The target is an anti-sigma factor antagonist from Planctomycetota.

Target sequence: MPYSLSKHGAAVVAHLTGTVSGSDWVKLIDDLDELIGRGPSRVVLDLTDLESIDSSGLGSIVQLVSRCRMRGSAVGIANPNAFVTGVLEVTRLDQWIGVSKTVDQAIADVGMTS

Starting nanobody, numbered sequentially along the chain: QVQLQESGGGLVQAGGSLRLSCAASGNTSRIYSMGWYRQAPGKEREFVAAILNVGITAYADSVKGRFTISRDNAKNTVYLQMNSLKPEDTAVYYCASNLTDYWGQGTQVTVSS

Predicted starting complex, target first:
């Protein structure tokens, strides 16, 4: 299982591991929809254990963030490794999606977005 | 502020092709991505395709292999080449920049069987 979901107050944390396929991201999005239901939510992608990301993974992040934002949800990224951080910087996704060093900071940051 | 204008929608037979364009104007120096979303009647708006500032592309599984997104940076314009169209592709297609920060007005694509 390349991901797990947990609730942390008003936030949902998705812990991602290894490398995930496009179909795993579809399942993740569907599971998030069931867990948070209707209305605005706070979502954190915990990348602590994510080793790498390719163009398919970037596309999946784009899809997830897009779906969350259309529902009025805030989305943040926590603790990417140096390689993943570099990919986020080159693509400028880091300027568009909040990136934090810890899951706790990302939870706080998504709770403060307007 | 960014303004987005879609064009190229229309009626096409199944198996046919259509090319959508989206031109961006305004404060375009801050655009990091451009992309396409679509909404069929009675359904939620869904992601179709996006292109990031470094040329990396993303596609929804339902359109992979049939749709191609491209960008002309000099014109601040993104294109969606839609091949092998199916009736299921019928929707209003919306251009968006920086994923979902700015939206166009939409262009109707209708695929008849």
């Amino acid at each position: 299982m390349p991901y797990s979901l947990s609730k942390h107050g008003a936030a949902v944390v998705a812990h991602l591991t290894g490398t995930v396929s496009g179909s795993d991201w579809v399942k993740l999005i569907d599971d998030l929809d069931e867990l948070i239901g209707r209305g605005p939510s706070r979502v954190v992608l915990d990348l602590t254990d994510l080793e790498s990301i390719d163009s398919s993974g970037l596309g999946s992040i784009v899809q997830l963030v897009s779906r969350c934002r259309m529902r009025g949800s805030a989305v943040g990224i926590a603790n990417p490794n140096a390689f993943v951080t570099g990919v986020l910087e080159v693509t400028r996704l880091d300027q568009w999606i909040g990136v934090s060093k810890t899951v706790d900071q990302a939870i706080a940051d998504v709770g403060m977005t307007s | 502020q960014v303004q987005l204008q879609e064009s190229g929608g229309g009626l096409v037979q199944a198996g046919g092709s259509l090319r959508l364009s989206c031109a961006a104007s305004g404060n375009t120096s801050r655009i990091y991505s451009m992309g396409w979303y679509r909404q069929a009647p009675g359904k939620e708006r869904e992601f179709v395709a996006a292109i990031l500032n470094v040329g990396i592309t993303a596609y929804a599984d339902s359109v992979k292999g049939r749709f191609t997104i491209s960008r002309d940076n000099a014109k601040n314009t993104v294109y969606l080449q839609m091949n092998s169209l199916k009736p299921e592709d019928t929707a209003v297609y919306y251009c968006a920049s920086n994923l979902t920060d700015y939206w166009g007005q939409g262009t109707q694509v209708t695929v008849s069987s």

Binding has not been measured; every structure and effect described here comes from a computational prediction.

## Mutant 1: positions 31, 52 and 99

What happens when the starting nanobody receives I to S at position 31 (CDR1), L to F at position 52 (CDR2) and L to I at position 99 (CDR3)?

Predicted affinity is much higher, and this mutant becomes the reference. F52 trades the target's V62 for T91 and L93, a largely nonpolar patch that may suit an aromatic ring. I99 keeps the target's W96 and exchanges V62 and V65 for L93. Position 31 makes no lasting contact either way, while the binder's K64 gains a hydrogen bond to the target's S56. No single mutation can take the credit.

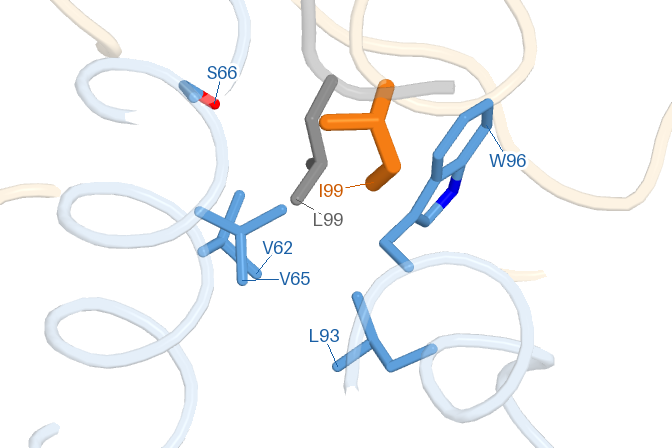
L to I at position 99 near V62, L93 and W96, with the old side chain gray, the new one orange and target residues blue. Dashes in these pictures mark polar contacts in a single prediction; only those that persist from model to model count as bonds in the text.

## Mutant 2: position 101

How does D to Q at position 101, in CDR3, affect the design?

The mutation is predicted to be neutral, so the reference stays. D101 forms a salt bridge with the target's R69, whereas uncharged Q101 finds no stable partner. The binder's W103 gains contact with the target's M70. The salt bridge appears dispensable, perhaps because water competes for both charges.

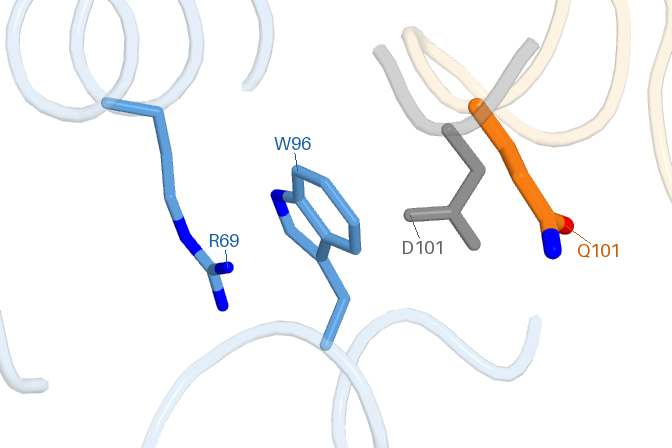
D to Q at position 101, with the target's R69 and W96.

## Mutant 3: position 33

What is the effect of S to T at position 33, in CDR1?

It is predicted to diminish binding and is not kept. S33 has no persistent contact, and T33 only grazes the target's T91. Nearby packing shifts: the binder's I99, for example, leaves the target's L93 and gains V65 and S66. The added methyl group may disturb its neighbors, though the contacts give no clear cause.

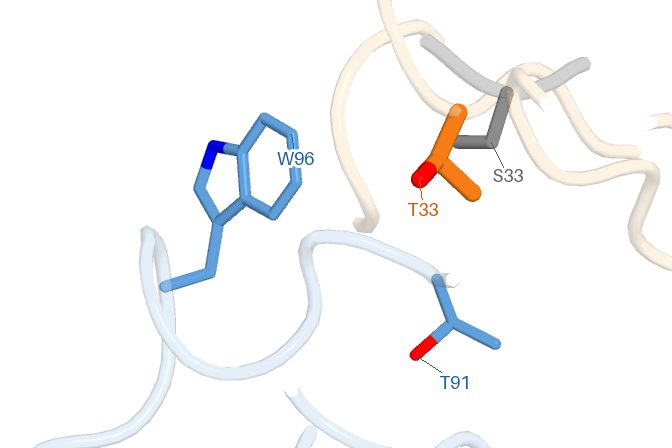
S to T at position 33, with the target's T91 and W96.

## Mutant 4: positions 32, 99 and 100

What follows from Y to A at position 32 (CDR1), I to E at position 99 and T to V at position 100 (both CDR3)?

The calculation strongly disfavors this mutant, and it is dropped. In the reference, Y32 rests against the target's R92, I99 against L93 and W96, and T100 against S66. The mutant cannot be placed reliably on the target. A charge in a hydrophobic site is a plausible cause, but the lost ring and hydroxyls could also matter.

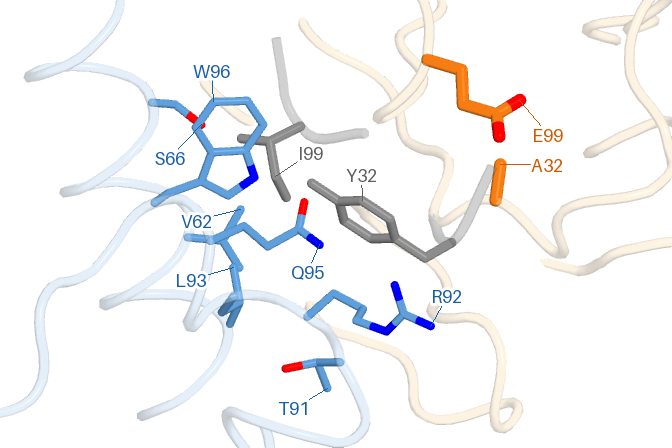
I to E at position 99 and Y to A at position 32, laid onto the earlier pose near the target's R92, L93 and W96.

## Mutant 5: position 101

How does the binder respond to D to Y at position 101?

Predicted affinity is lower, and D101 stays. Y101 gives up the salt bridge with the target's R69 and leans on W96 instead. Since glutamine loses that bridge without penalty, the bulky ring is the likelier problem, possibly by altering how CDR3 sits.

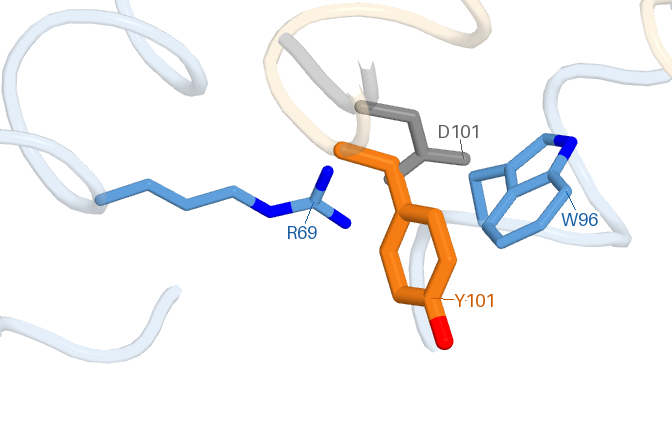
D to Y at position 101, with the target's R69 and W96.

## Mutant 6: position 99

What does I to L at position 99, restoring the starting residue, do?

It is predicted to boost binding, making this the new reference, with S31 and F52 retained. I99 touches the target's L93 and W96, and L99 only W96. However, the binder's T100 now packs against W96 and hydrogen-bonds to it, and W103 meets the target's M70. Leucine branches farther from the backbone than isoleucine, which may let the loop settle better.

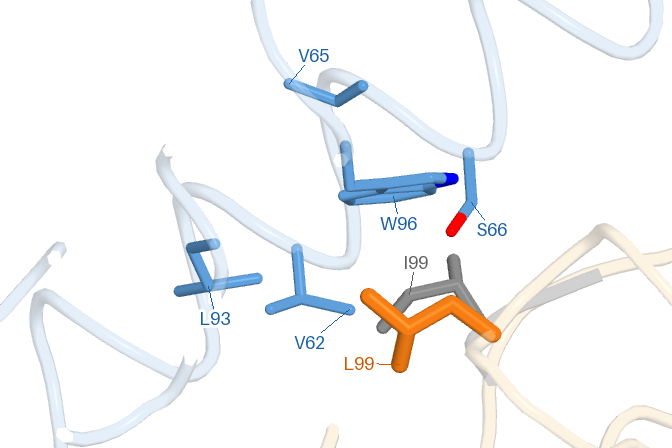
I to L at position 99, with the target's V62, L93 and W96.

## Mutant 7: positions 98, 99 and 100

How does CDR3 fare with N to Q at position 98, L to Q at position 99 and T to V at position 100?

The combination is predicted to be highly deleterious and is set aside. In the reference, all three residues meet the target's W96, N98 only lightly. No dependable binding arrangement emerges for the mutant. Q99 makes a hydrophobic position polar, and V100 lacks threonine's hydroxyl; either could be responsible.

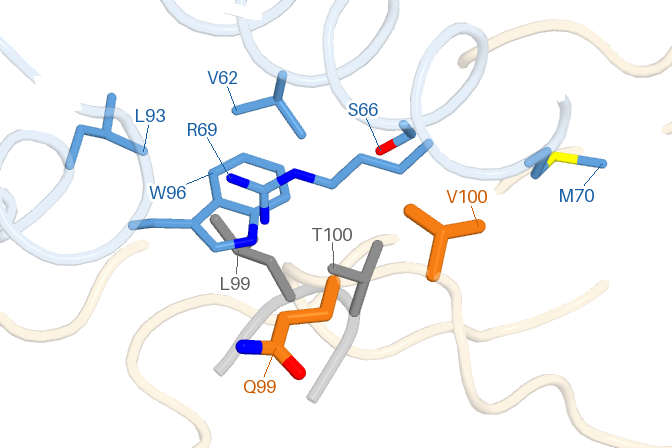
T to V at position 100 and L to Q at position 99, with the target's S66, M70, L93 and W96.

## Mutant 8: positions 32, 56 and 58

What comes of Y to F at position 32, together with I to F at position 56 and A to S at position 58 in CDR2?

Predicted affinity is far lower, so the reference stands. F32 keeps the target's R92 and adds Q95. Where I56 skims L58, V90 and T91, F56 presses on S55 and L58. The binder's S58 replaces a faint contact with G59 by hydrogen bonds to the target backbone at S55 and G59. These apparent gains do not explain the result.

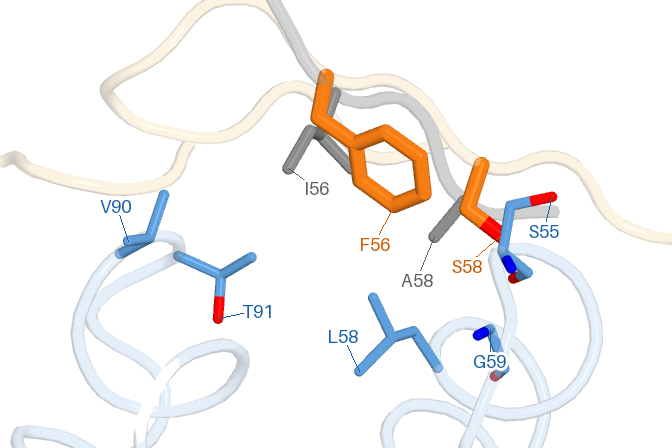
I to F at position 56 and A to S at position 58, with the target's S55, L58 and G59.

## Mutant 9: position 99

What is the result of L to D at position 99?

This mutation is predicted to be very harmful, and L99 stays. Leucine lies against the target's W96, but with aspartate the model finds no convincing placement. Burying a short, charged side chain beside that ring probably means shedding water with little in return.

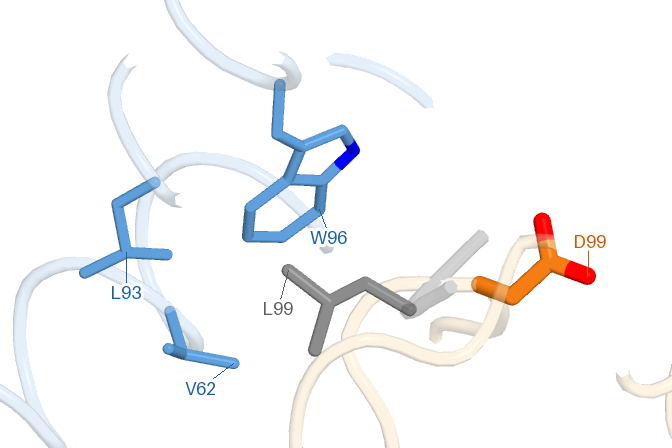
L to D at position 99, with the target's V62, L93 and W96.

## Mutant 10: position 100

What difference does T to S at position 100 make?

It is predicted to diminish binding sharply and is discarded. T100 packs against the target's S66, M70 and W96 and hydrogen-bonds to W96. S100 keeps only the hydrogen bond. Threonine's methyl group therefore seems to supply important packing, and its branching may also steady the loop.

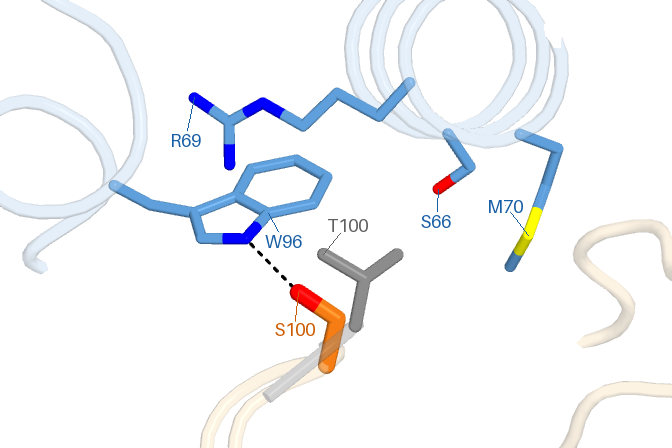
T to S at position 100, with the target's S66, M70 and W96.

## Mutant 11: positions 32, 58 and 99

How do Y to D at position 32, A to Y at position 58 and L to F at position 99 act together?

They are heavily disfavored by the calculation, and none is kept. D32 replaces ring packing on the target's R92 with a salt bridge. Y58 spreads over S55, L58 and G59, and F99 reaches V62 and L93 besides W96. The binder's K64 loses its hydrogen bond to the target's S56. The larger rings may shift the binder, but the blame cannot be apportioned.

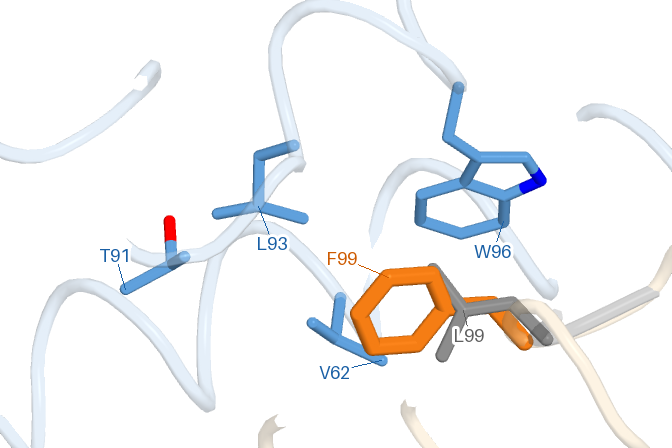
L to F at position 99, with the target's V62, L93 and W96.

## Mutant 12: positions 32, 57 and 58

What about Y to W at position 32, T to Y at position 57 (CDR2) and A to Y at position 58?

The set is predicted to be deleterious, leaving the reference in place. W32 keeps the target's R92 and adds W96. Y57, like T57, only brushes S55, and Y58 again covers S55, L58 and G59. The extra contacts do not account for the decline, though bulk near the target's helix may be a poor fit.

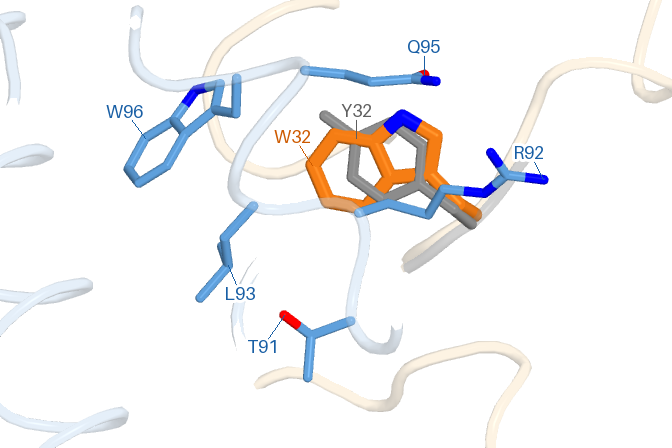
Y to W at position 32, with the target's R92, Q95 and W96.

## Mutant 13: position 52

What happens with F to I at position 52?

The change is predicted to be harmless but no improvement, so F52 remains. I52 keeps the target's T91 and L93 and adds V62. The binder's N53 gains a hydrogen bond to the target's V90 backbone, while K64 loses its bond to S56. This patch seems to accept a sizable hydrophobic side chain, aromatic or not.

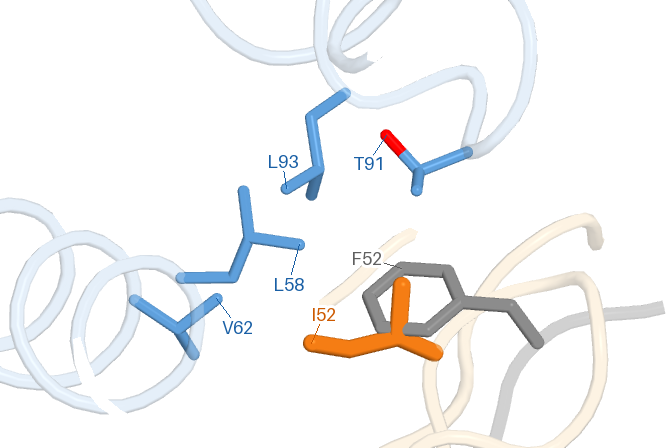
F to I at position 52, with the target's V62, T91 and L93.

## Mutant 14: position 101

What does D to M at position 101 do?

Predicted affinity is about the same, and the reference is unchanged. In this reference, D101 has only a marginal contact with the target's W96, and M101 has no consistent one. As with glutamine, a flexible side chain seems to be accommodated without contributing much.

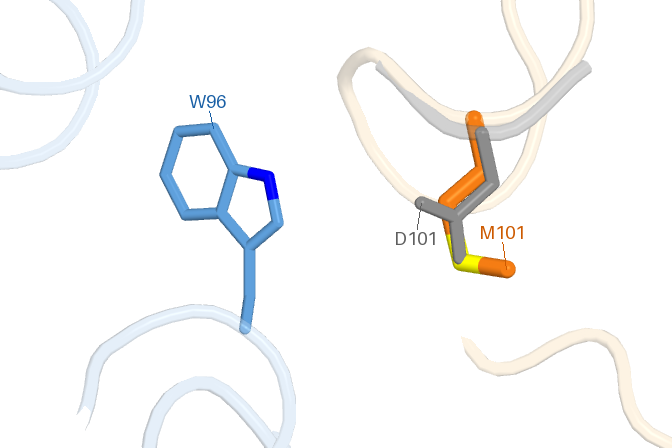
D to M at position 101, with the target's W96.

## Mutant 15: positions 32, 59 and 99

What is the outcome of Y to I at position 32, Y to G at position 59 (CDR2) and L to T at position 99?

The mutant is predicted to be severely deleterious and goes no further. In the reference, Y32 contacts the target's R92, Y59 grazes G59 and L99 meets W96. The mutant's position on the target is uncertain. Smaller residues at 32 and 99 may weaken packing, and glycine may loosen the binder's fold; these effects cannot be separated.

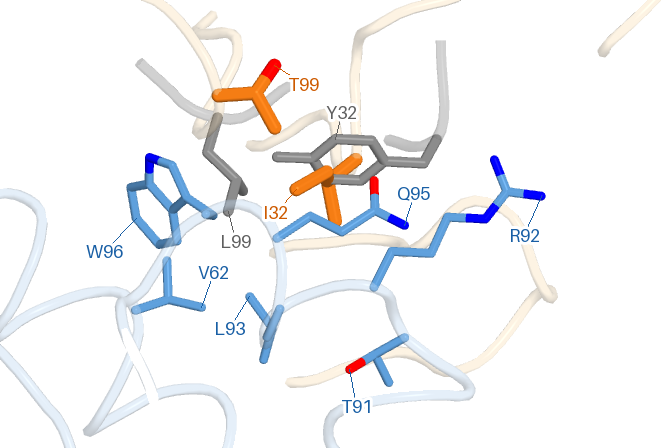
Y to I at position 32 and L to T at position 99, with the target's R92, L93 and W96.

## Mutant 16: position 100

How does T to N at position 100 turn out?

Predicted affinity is much lower, so T100 stays. N100 preserves both packing and a hydrogen bond with the target's W96, but loses S66 and M70. Serine loses those same two contacts, suggesting that this position must reach them as well as W96.

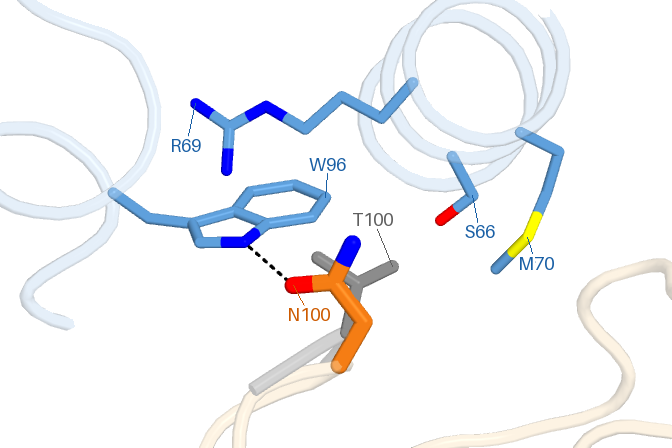
T to N at position 100, with the target's S66, M70 and W96.

## Mutant 17: positions 32, 56 and 99

What results from Y to M at position 32, I to T at position 56 and L to F at position 99?

Together they are predicted to diminish binding, and they are not adopted. M32 loses the contact with the target's R92. T56, like I56, touches the target only lightly, now at S55 and L58. F99 again adds V62 and L93 to W96. Losing the ring at 32 or crowding position 99 could each contribute.

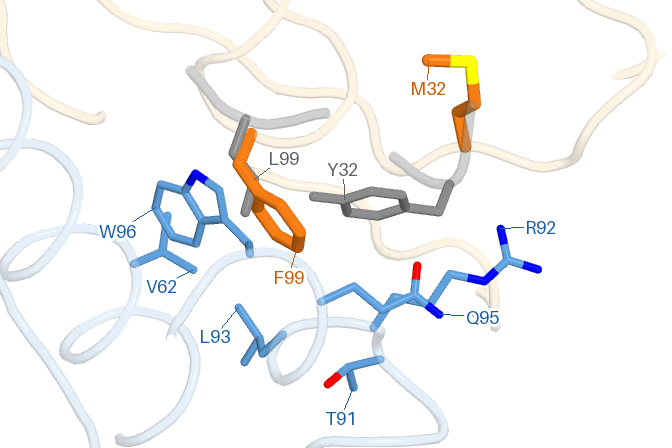
L to F at position 99 and Y to M at position 32, with the target's V62, R92, L93 and W96.

## Mutant 18: position 54

What is the effect of V to Y at position 54, in CDR2?

It is predicted to be neutral, and V54 is retained. Valine just reaches the target's V90, while tyrosine packs against it, and the binder's A58 gains contact with the target's L58. Position 54 probably lies at the rim, where a ring fits but adds little.

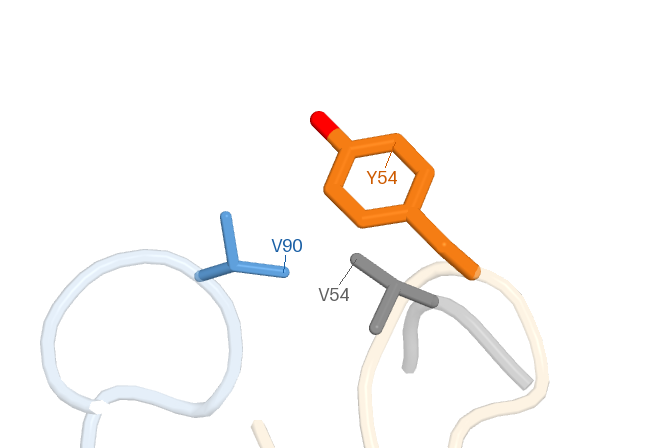
V to Y at position 54, with the target's V90.

## The final design

The best design is mutant 6: QVQLQESGGGLVQAGGSLRLSCAASGNTSRSYSMGWYRQAPGKEREFVAAIFNVGITAYADSVKGRFTISRDNAKNTVYLQMNSLKPEDTAVYYCASNLTDYWGQGTQVTVSS

It differs from the start by I to S at position 31 and L to F at position 52. Its predicted affinity is much higher, and its interface is modelled with confidence. Only F52 makes steady target contact, but neither mutation is tested alone against the start.

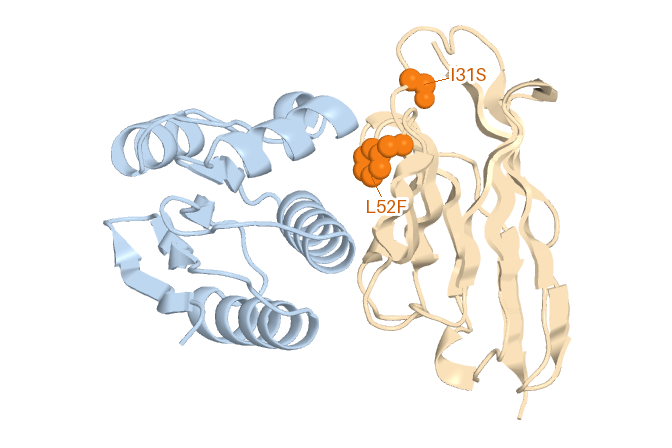
The final complex, with the target pale blue, the binder pale orange and side chains that differ from the start as orange spheres.

## What this target wants

The predictions favor a close fit around the target's W96. Binder position 99 needs a hydrophobic side chain, with leucine preferred to isoleucine. Position 100 favors threonine, which combines a hydrogen bond to W96 with packing on S66 and M70. At position 52, phenylalanine or isoleucine covers the target's T91 and L93. Y32, against the target's R92, is worth keeping, although its replacements all come with other mutations.

The framework supplies further contacts, untested by mutation. The binder's Y37 hydrogen-bonds to the target's S66 and joins R45 and W103 against M70. E44 pairs with the target's R71, F47 covers V62 and Q63, D61 meets V26, and K64 hydrogen-bonds to S56.

Position 54 tolerates tyrosine, and position 101 glutamine or methionine. The predictions argue against aspartate at 99, serine or asparagine at 100, threonine at 33 and tyrosine at 101. Other polar residues or phenylalanine at 99, and larger residues at 58, appear only in disfavored combinations and warrant caution. Additional contacts alone do not reliably raise predicted affinity.